# Mutating a nanobody against an N-acetyltransferase domain-containing protein

The nanobody studied here covers the exposed face of a helix, and the residues beside it, on an N-acetyltransferase domain-containing protein. This surface mixes small hydrophobic side chains with charged glutamates and lysines.

Target sequence: MYQLYANNDDCLNQALRQKIVAFNSAHFDAERMPLGYQFLGAQKELVAGISGCVFGNWLQINWLWCSELVRGNGLATKLLVALEEAAVELGATKAQLDTLDFQAKPFYEKHGYQVKYQLNNYPRTGTRYFMEKPLI

Starting nanobody: QLQLQESGPGLVKPSETLSLTCTVSGGSVSDDGYRWGWIRQPPGKGLEWIGHIFMLDVAVYNPSLENRVTISVDTSKNQFSLKLSSVTAADTAVYYCARGPLRSRDWDHRGQGTLVTVSS

Modelled complex:
């Protein structure tokens, strides 16, 4: 007989993730291809960067960050357009990301991303936007 | 009318750096509407994207080559270049320079190509 146990430890989360990834890999005909671009300061410290992943037809953008000291110099634009250009060469036809209401939604809208879905009251009073852009 | 011409040594020794230059005429490497790239075709194989540069200084590279590749622009000579370090026999190919629109897999102009052989 099976007995129910509570387990809030991240070890359970990681174990379940591993099982689902293993199951899914037999069904996918694509490989995940991580991509990232960065700007470094004079002492090789990270001052701006972007990371994402191409999976088949999709670019998932995970993180975009610029230090306050370098904002207003067009670095975020250069990072985004570099990631999009590389993603197209790797097969992506669309990009996807999520962002919070106090983050960079206007920047993404300026670059052609559109909101497709949102979570209201996230976590309690804000909004989390899910945005997409055709790359082709 | 836009023309692209590859130049550089046709023979490179293993472990050395392959260096090619593309001279652009009838257009400008400073044109923000375009990307300027390098592709190659190894013997008996299909075309392989090496990388491209746009906005004069934003370069993107094939991840399989990225640690060995540098593409740069010389606006004073209206040229862009390829450096591929640490070459082996697997890098023997016909190399083409090309121009294409941004966010496209198409190239709308391509050079004649130059054979580079990696050999002792």
């Amino acid at each position: 007989m099976y007995q129910l146990y509570a387990n809030n430890d991240d070890c359970l989360n990681q174990a379940l993730r591993q099982k689902i990834v293993a199951f899914n890999s037999a069904h996918f005909d694509a490989e995940r291809m991580p991509l990232g671009y960065q700007f470094l300061g004079a002492q090789k410290e990270l001052v701006a960067g972007i990371s994402g992943c191409v999976f088949g037809n999709w670019l998932q953008i995970n993180w975009l960050w610029c230090s306050e000291l370098v904002r207003g110099n067009g670095l975020a634009t250069k990072l985004l357009v570099a990631l999009e250009e590389a993603a197209v060469e790797l097969g992506a036809t669309k990009a996807q990301l999520d962002t919070l209401d106090f983050q960079a939604k206007p920047f993404y809208e300026k670059h052609g991303y559109q909101v497709k879905y949102q979570l209201n009251n996230y976590p309690r009073t804000g909004t989390r936007y899910f945005m997409e852009k055709p790359l082709i | 009318q836009l023309q692209l011409q590859e130049s550089g040594p046709g023979l490179v020794k293993p472990s050395e750096t392959l260096s090619l230059t593309c001279t652009v005429s009838g257009g400008s490497v400073s044109d923000d509407g375009y990307r300027w790239g390098w592709i190659r075709q190894p013997p008996g194989k299909g075309l392989e994207w090496i990388g491209h540069i746009f906005m004069l200084d934003v370069a993107v590279y094939n991840p399989s080559l990225e640690n060995r590749v540098t593409i740069s622009v010389d606006t004073s000579k209206n040229q862009f270049s390829l450096k591929l370090s640490s070459v082996t026999a697997a890098d023997t190919a016909v190399y083409y320079c090309a121009r294409g629109p941004l966010r496209s897999r198409d190239w709308d102009h391509r050079g004649q190509g130059t054979l580079v052989t990696v050999s002792s």

All structures and binding outcomes here are computed predictions, not measurements. Residues are numbered sequentially along each chain, without an antibody numbering scheme.

At the start, the binder's CDR2 lies against target K78, V81, A82, E85 and A86. R35 in CDR1 forms a salt bridge with target E89, framework residues W49 and P63 meet target E89 and L90, and CDR3 reaches toward the target's C-terminus. Each candidate is made from the running best, initially the starting nanobody, and compared with it. All mutations are in the binder.

## D57->Q

Q: What happens when D57 in CDR2 becomes glutamine?

A: D57->Q is predicted to be very harmful. The aspartate forms a salt bridge with target K78, and with neutral glutamine the nanobody has no reliable placement. The charge pairing probably helps to position CDR2. D57 stays.

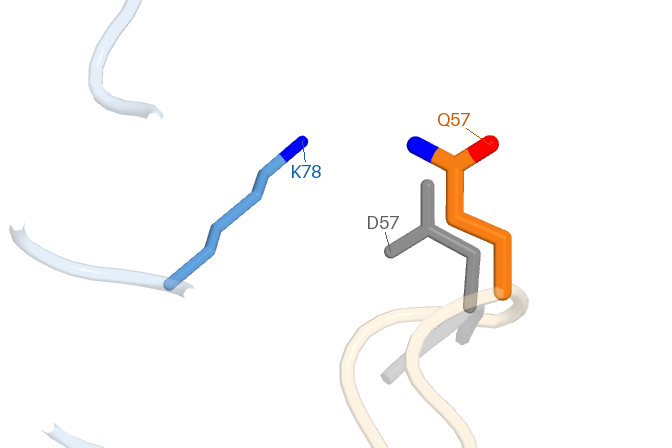
D57->Q beside target K78, with the old side chain in gray, the new one in orange and the target residue in blue. These views use one predicted model apiece and draw its polar contacts as dashes; the text counts only contacts that most of the models share.

## L102->Y

Q: How does tyrosine fare in place of L102 in CDR3?

A: With L102->Y, predicted binding is much weaker. Leucine rests against target E85, whereas the tyrosine candidate has no dependable bound arrangement. A rigid aromatic ring may be too bulky here, and the mutation is dropped.

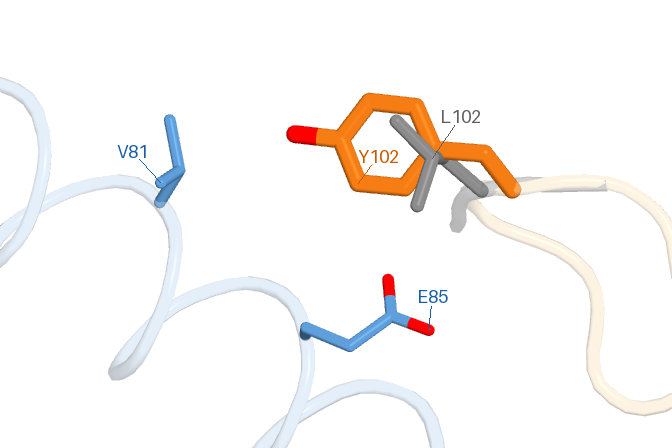
L102->Y with target V81 and E85.

## A59->T

Q: What does threonine do in place of A59 in CDR2?

A: A59->T is predicted to be very harmful and is set aside. Alanine only grazes target Y37, yet the candidate cannot be placed with confidence. So slight a contact does not explain the loss.

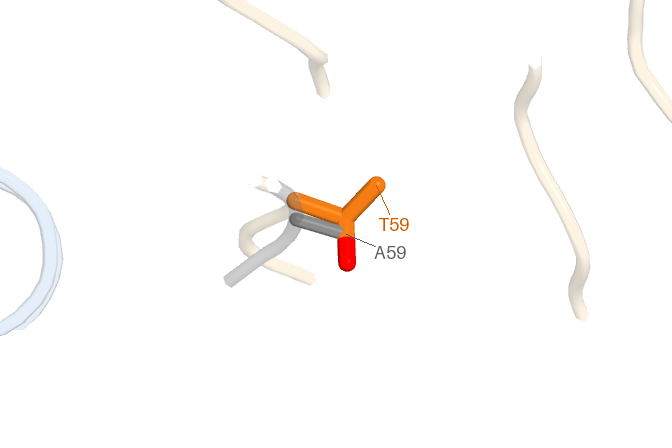
A59->T, with no target residue near enough to be drawn.

## V60->Q

Q: What if V60 in CDR2 becomes glutamine?

A: V60->Q makes predicted binding far weaker. Valine sits against target Y37, A82, E85 and A86, and no clear binding mode emerges with glutamine. This mostly nonpolar patch probably suits a compact hydrophobic group better than a longer polar one. V60 stays.

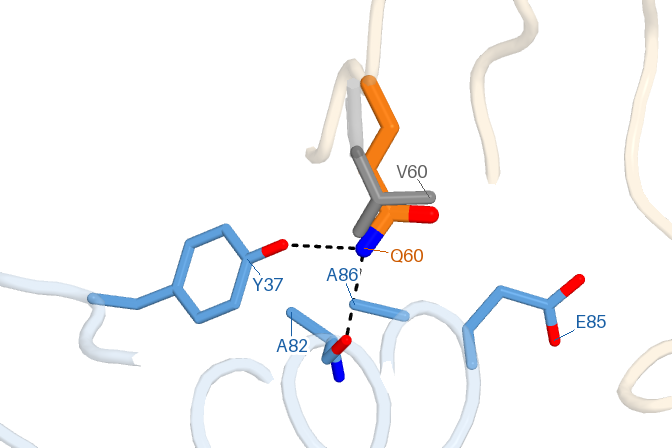
V60->Q among target Y37, A82, E85 and A86.

## A59->T + S104->T

Q: What comes of placing threonine at both position 59 in CDR2 and position 104 in CDR3?

A: A59->T + S104->T is predicted to be very harmful, and neither is kept. A59 brushes target Y37 and S104 brushes target V88 and E89, while the candidate's contacts are uncertain. A59->T causes a large loss alone, so little can be concluded about S104->T.

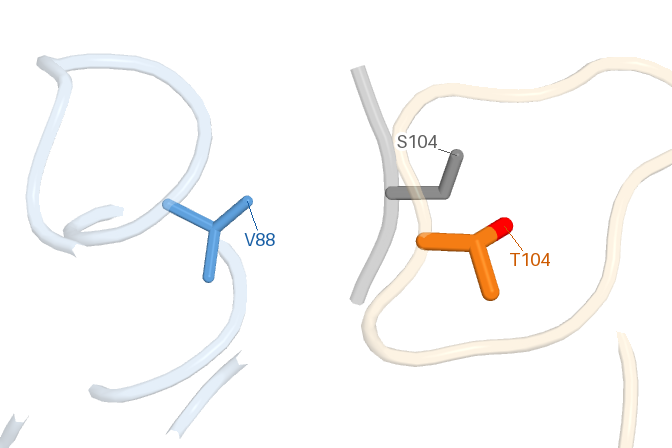
S104->T beside target V88.

## M55->W + L102->V

Q: How does a larger residue at position 55 in CDR2 combine with a smaller one at 102 in CDR3?

A: M55->W + L102->V is predicted to be helpful, and this candidate becomes the running best. Methionine contacts only target K78, but tryptophan spreads across T77, K78 and V81. Binder V102 merely skims target V81 and E85, where leucine pressed on E85.

Nearby, binder R35 gains a salt bridge with target E85, binder F54 reaches target A82, and binder H52 shifts its packing from target E89 to E85. Binder V60 leaves target E85, and binder R103 loses a hydrogen bond to the backbone of target P134. The broad indole ring plausibly buries more of the helix, but neither mutation can be credited alone.

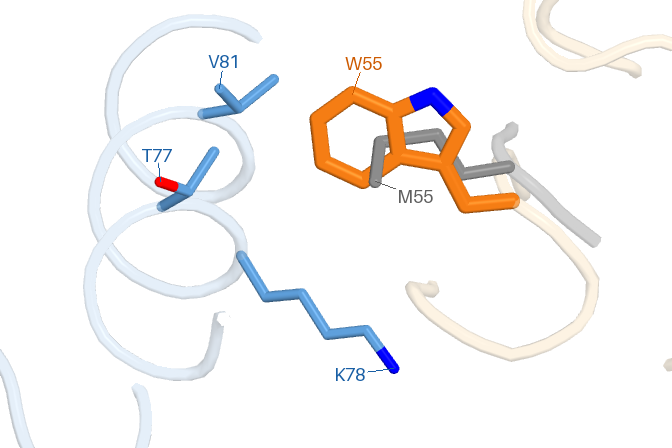
M55->W with target T77, K78 and V81.

## W55->Y + D57->Q

Q: What happens when CDR2 takes tyrosine at 55 and glutamine at 57?

A: Predicted binding is far weaker with W55->Y + D57->Q, and both are dropped. In the running best, W55 covers target T77, K78 and V81 while D57 pairs with that same lysine. The candidate has no trustworthy placement. Losing the aspartate could account for this, leaving tyrosine's own effect unknown.

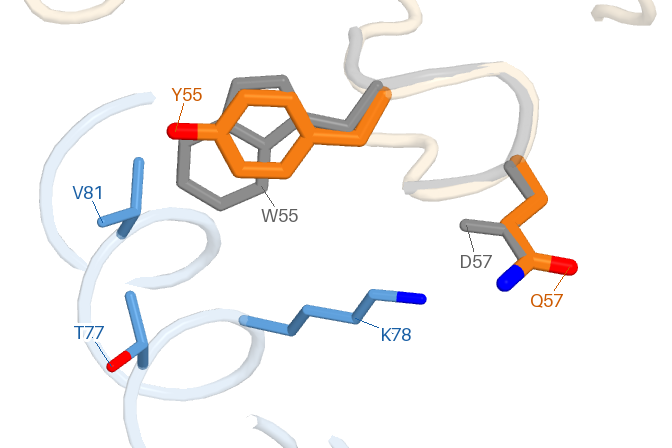
W55->Y + D57->Q laid onto the earlier design's pose, with target T77, K78 and V81.

## W55->D

Q: How does aspartate fare at CDR2 position 55, near target K78?

A: W55->D is predicted to be very harmful. Tryptophan's packing against target T77, K78 and V81 disappears, and aspartate makes no consistent contact despite the nearby positive charge. Binder R105 gains contact with target E89, but binder R35 loses its salt bridge to target E85, and binder F54 and R103 lose target A82 and V81, respectively. Nonpolar coverage seems to matter more than charge here. W55 stays.

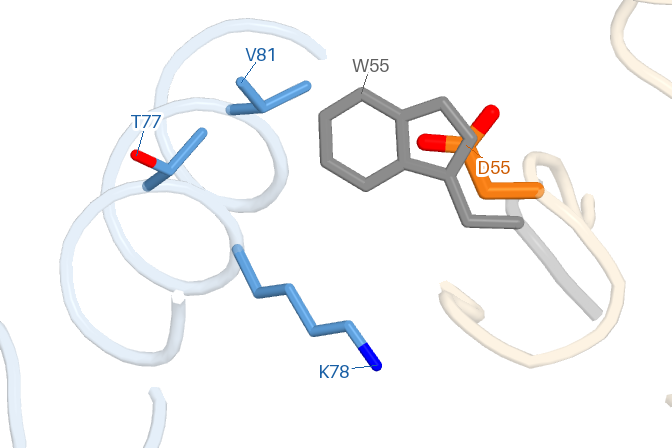
W55->D with target T77, K78 and V81.

## S104->R

Q: What does arginine do in place of S104 in CDR3?

A: S104->R makes predicted binding stronger and joins M55->W + L102->V in the running best. Both serine and arginine only graze target E85, and binder F54 loses contact with target A82, so the contacts do not explain the gain. Longer-range attraction to the helix's glutamates is one possibility.

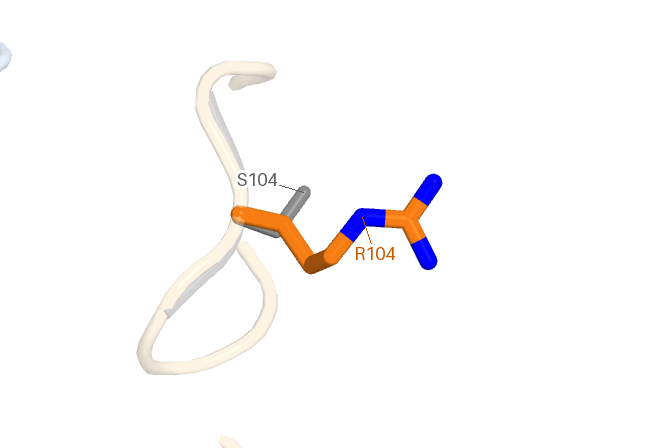
S104->R, with no target residue close enough to show.

## W55->D with R104 present

Q: What does aspartate at CDR2 position 55 do now that the binder carries R104?

A: W55->D is again predicted to be very harmful and is discarded. Where tryptophan spans target T77, K78 and V81, aspartate hardly reaches K78. Binder F54 regains target A82, but binder V60 loses target A86, and the salt bridge from binder D57 to target K78 breaks. The large ring may also help to seat the rest of CDR2.

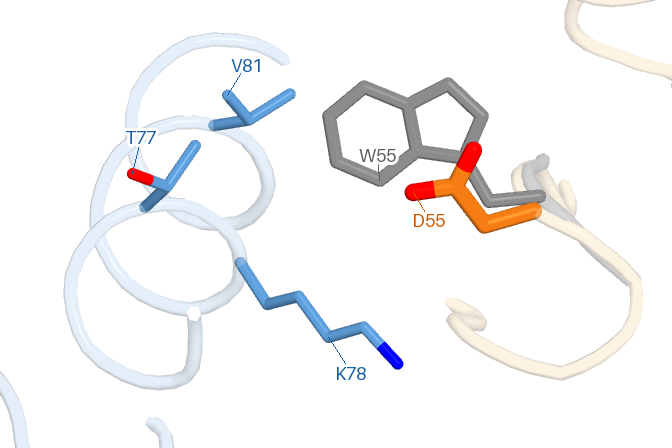
W55->D beside target T77, K78 and V81.

## F54->I + R103->T

Q: What if F54 in CDR2 becomes isoleucine and R103 in CDR3 becomes threonine?

A: F54->I + R103->T makes predicted binding much weaker, and neither is kept. F54 lies against target V81 and E85. R103, whose contacts have shifted since the start, now touches target V81, forms a salt bridge with E84, and has a hydrogen bond to H111 and a backbone hydrogen bond to E85, although it sits near the like charge of target K133. The candidate finds no convincing position. Threonine probably lacks the reach and charge to replace arginine, but both mutations may contribute.

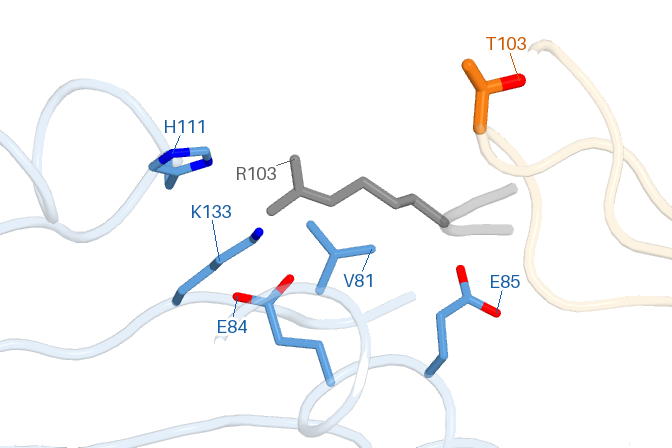
R103->T laid onto the earlier design's pose, with target V81, E84, E85, H111 and K133.

## R35->Y + R103->F

Q: How do aromatic residues fare in place of R35 in CDR1 and R103 in CDR3?

A: R35->Y + R103->F is predicted to be very harmful. R35 forms salt bridges with target E85 and E89, and R103 with target E84. With neutral rings in their place, the complex is too uncertain to interpret. Lost charge pairing is a likely cause, though each mutation's share is unknown. Both arginines stay.

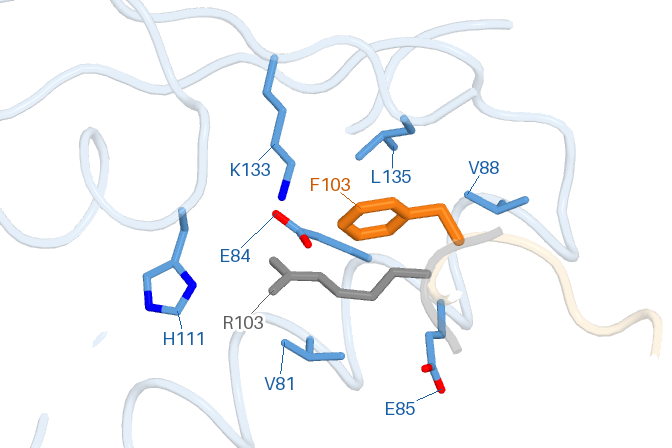
R103->F with target V81, E84, E85, V88, H111, K133 and L135.

## F54->I

Q: What does isoleucine at CDR2 position 54 do by itself?

A: F54->I is predicted to be harmful and is not kept. Phenylalanine contacts target V81 and E85, while isoleucine retains only E85. The smaller, branched side chain appears to cover the helix less well than a flat ring.

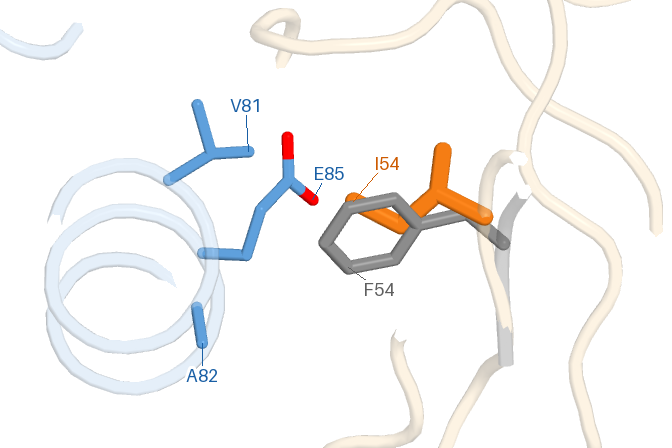
F54->I with target V81, A82 and E85.

## R105->P

Q: What happens when R105 in CDR3 becomes proline?

A: Predicted binding is stronger with R105->P, which enters the running best. Arginine by now lies against target V88 and I136, and proline keeps only I136. Target E89 changes partners, gaining a hydrogen bond from binder W107 and losing its salt bridge with binder R35. Proline restricts the backbone and may hold CDR3 in a shape that presents W107 to the helix.

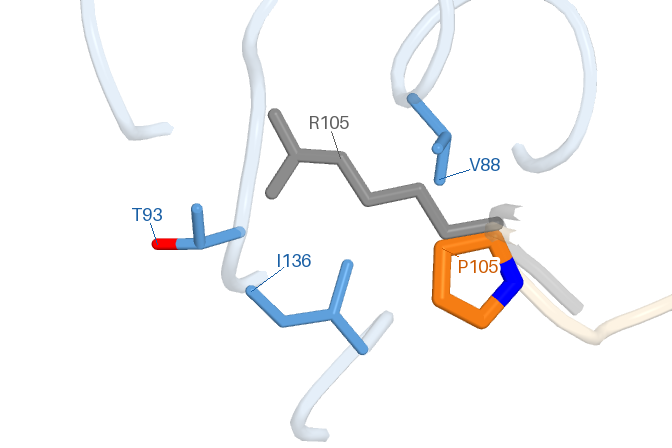
R105->P with target V88, T93 and I136.

## V102->I

Q: How does isoleucine compare with valine at CDR3 position 102?

A: V102->I is predicted to be harmless, with essentially no change. Valine skims target V81 and E85, and the slightly longer isoleucine settles against V81. The closer contact brings no evident benefit, so the running best keeps V102.

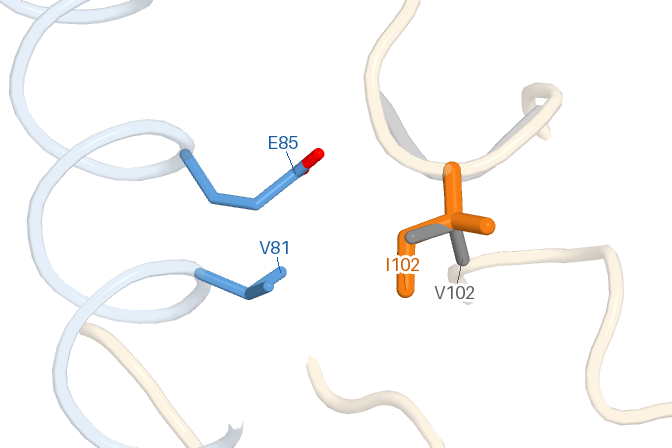
V102->I with target V81 and E85.

## W55->P

Q: What happens when W55 in CDR2 becomes proline?

A: W55->P makes predicted binding far weaker. Tryptophan covers target T77, K78 and V81, whereas the proline candidate cannot be reliably positioned. Proline offers much less surface and may also distort the loop. W55 stays.

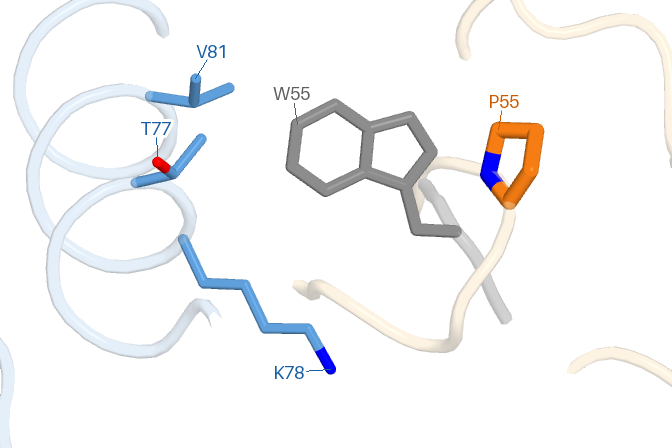
W55->P with target T77, K78 and V81.

## F54->M

Q: How does methionine fare in place of F54 in CDR2?

A: F54->M is predicted to be very harmful and is dropped. Methionine touches target V81 and E85, just as phenylalanine does. Binder R35 regains its salt bridge with target E89, while binder V60 loses target A86. These shifts do not readily explain so large a loss, though a flexible chain may support the interface less well than a rigid ring.

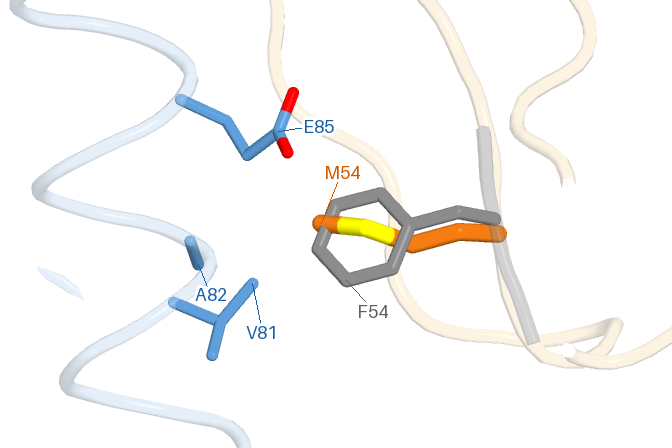
F54->M with target V81, A82 and E85.

## The resulting design and what the target wants

The overall best carries M55->W + L102->V + S104->R + R105->P. Its predicted binding is much stronger than that of the starting nanobody, and its interface is modelled with confidence.

Final sequence: QLQLQESGPGLVKPSETLSLTCTVSGGSVSDDGYRWGWIRQPPGKGLEWIGHIFWLDVAVYNPSLENRVTISVDTSKNQFSLKLSSVTAADTAVYYCARGPVRRPDWDHRGQGTLVTVSS

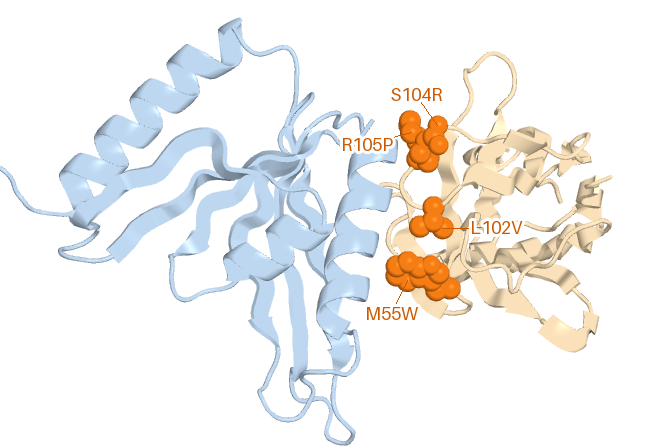
The whole final complex, with the target in pale blue, the binder in pale orange and the side chains that differ from the start as orange spheres.

The predictions favor a binder that covers the nonpolar parts of the target helix and pairs with its charges. In CDR2, that means aromatic F54 over target V81 and E85, broad W55 over target T77, K78 and V81, compact V60 against target Y37, A82 and A86, and acidic D57 opposite target K78.

The target's glutamates are met by basic or hydrogen-bonding side chains: E84 by binder R103, E85 by binder R35 and H52, and E89 by binder W107. Support for these is less direct, since the two arginines are replaced only in double mutants and the others are never varied. Elsewhere in CDR3, the predictions favor valine or isoleucine at 102, arginine at 104 and proline at 105.

In the binder, they argue against isoleucine or methionine at 54, aspartate or proline at 55, glutamine at 57 or 60, threonine at 59 and tyrosine at 102.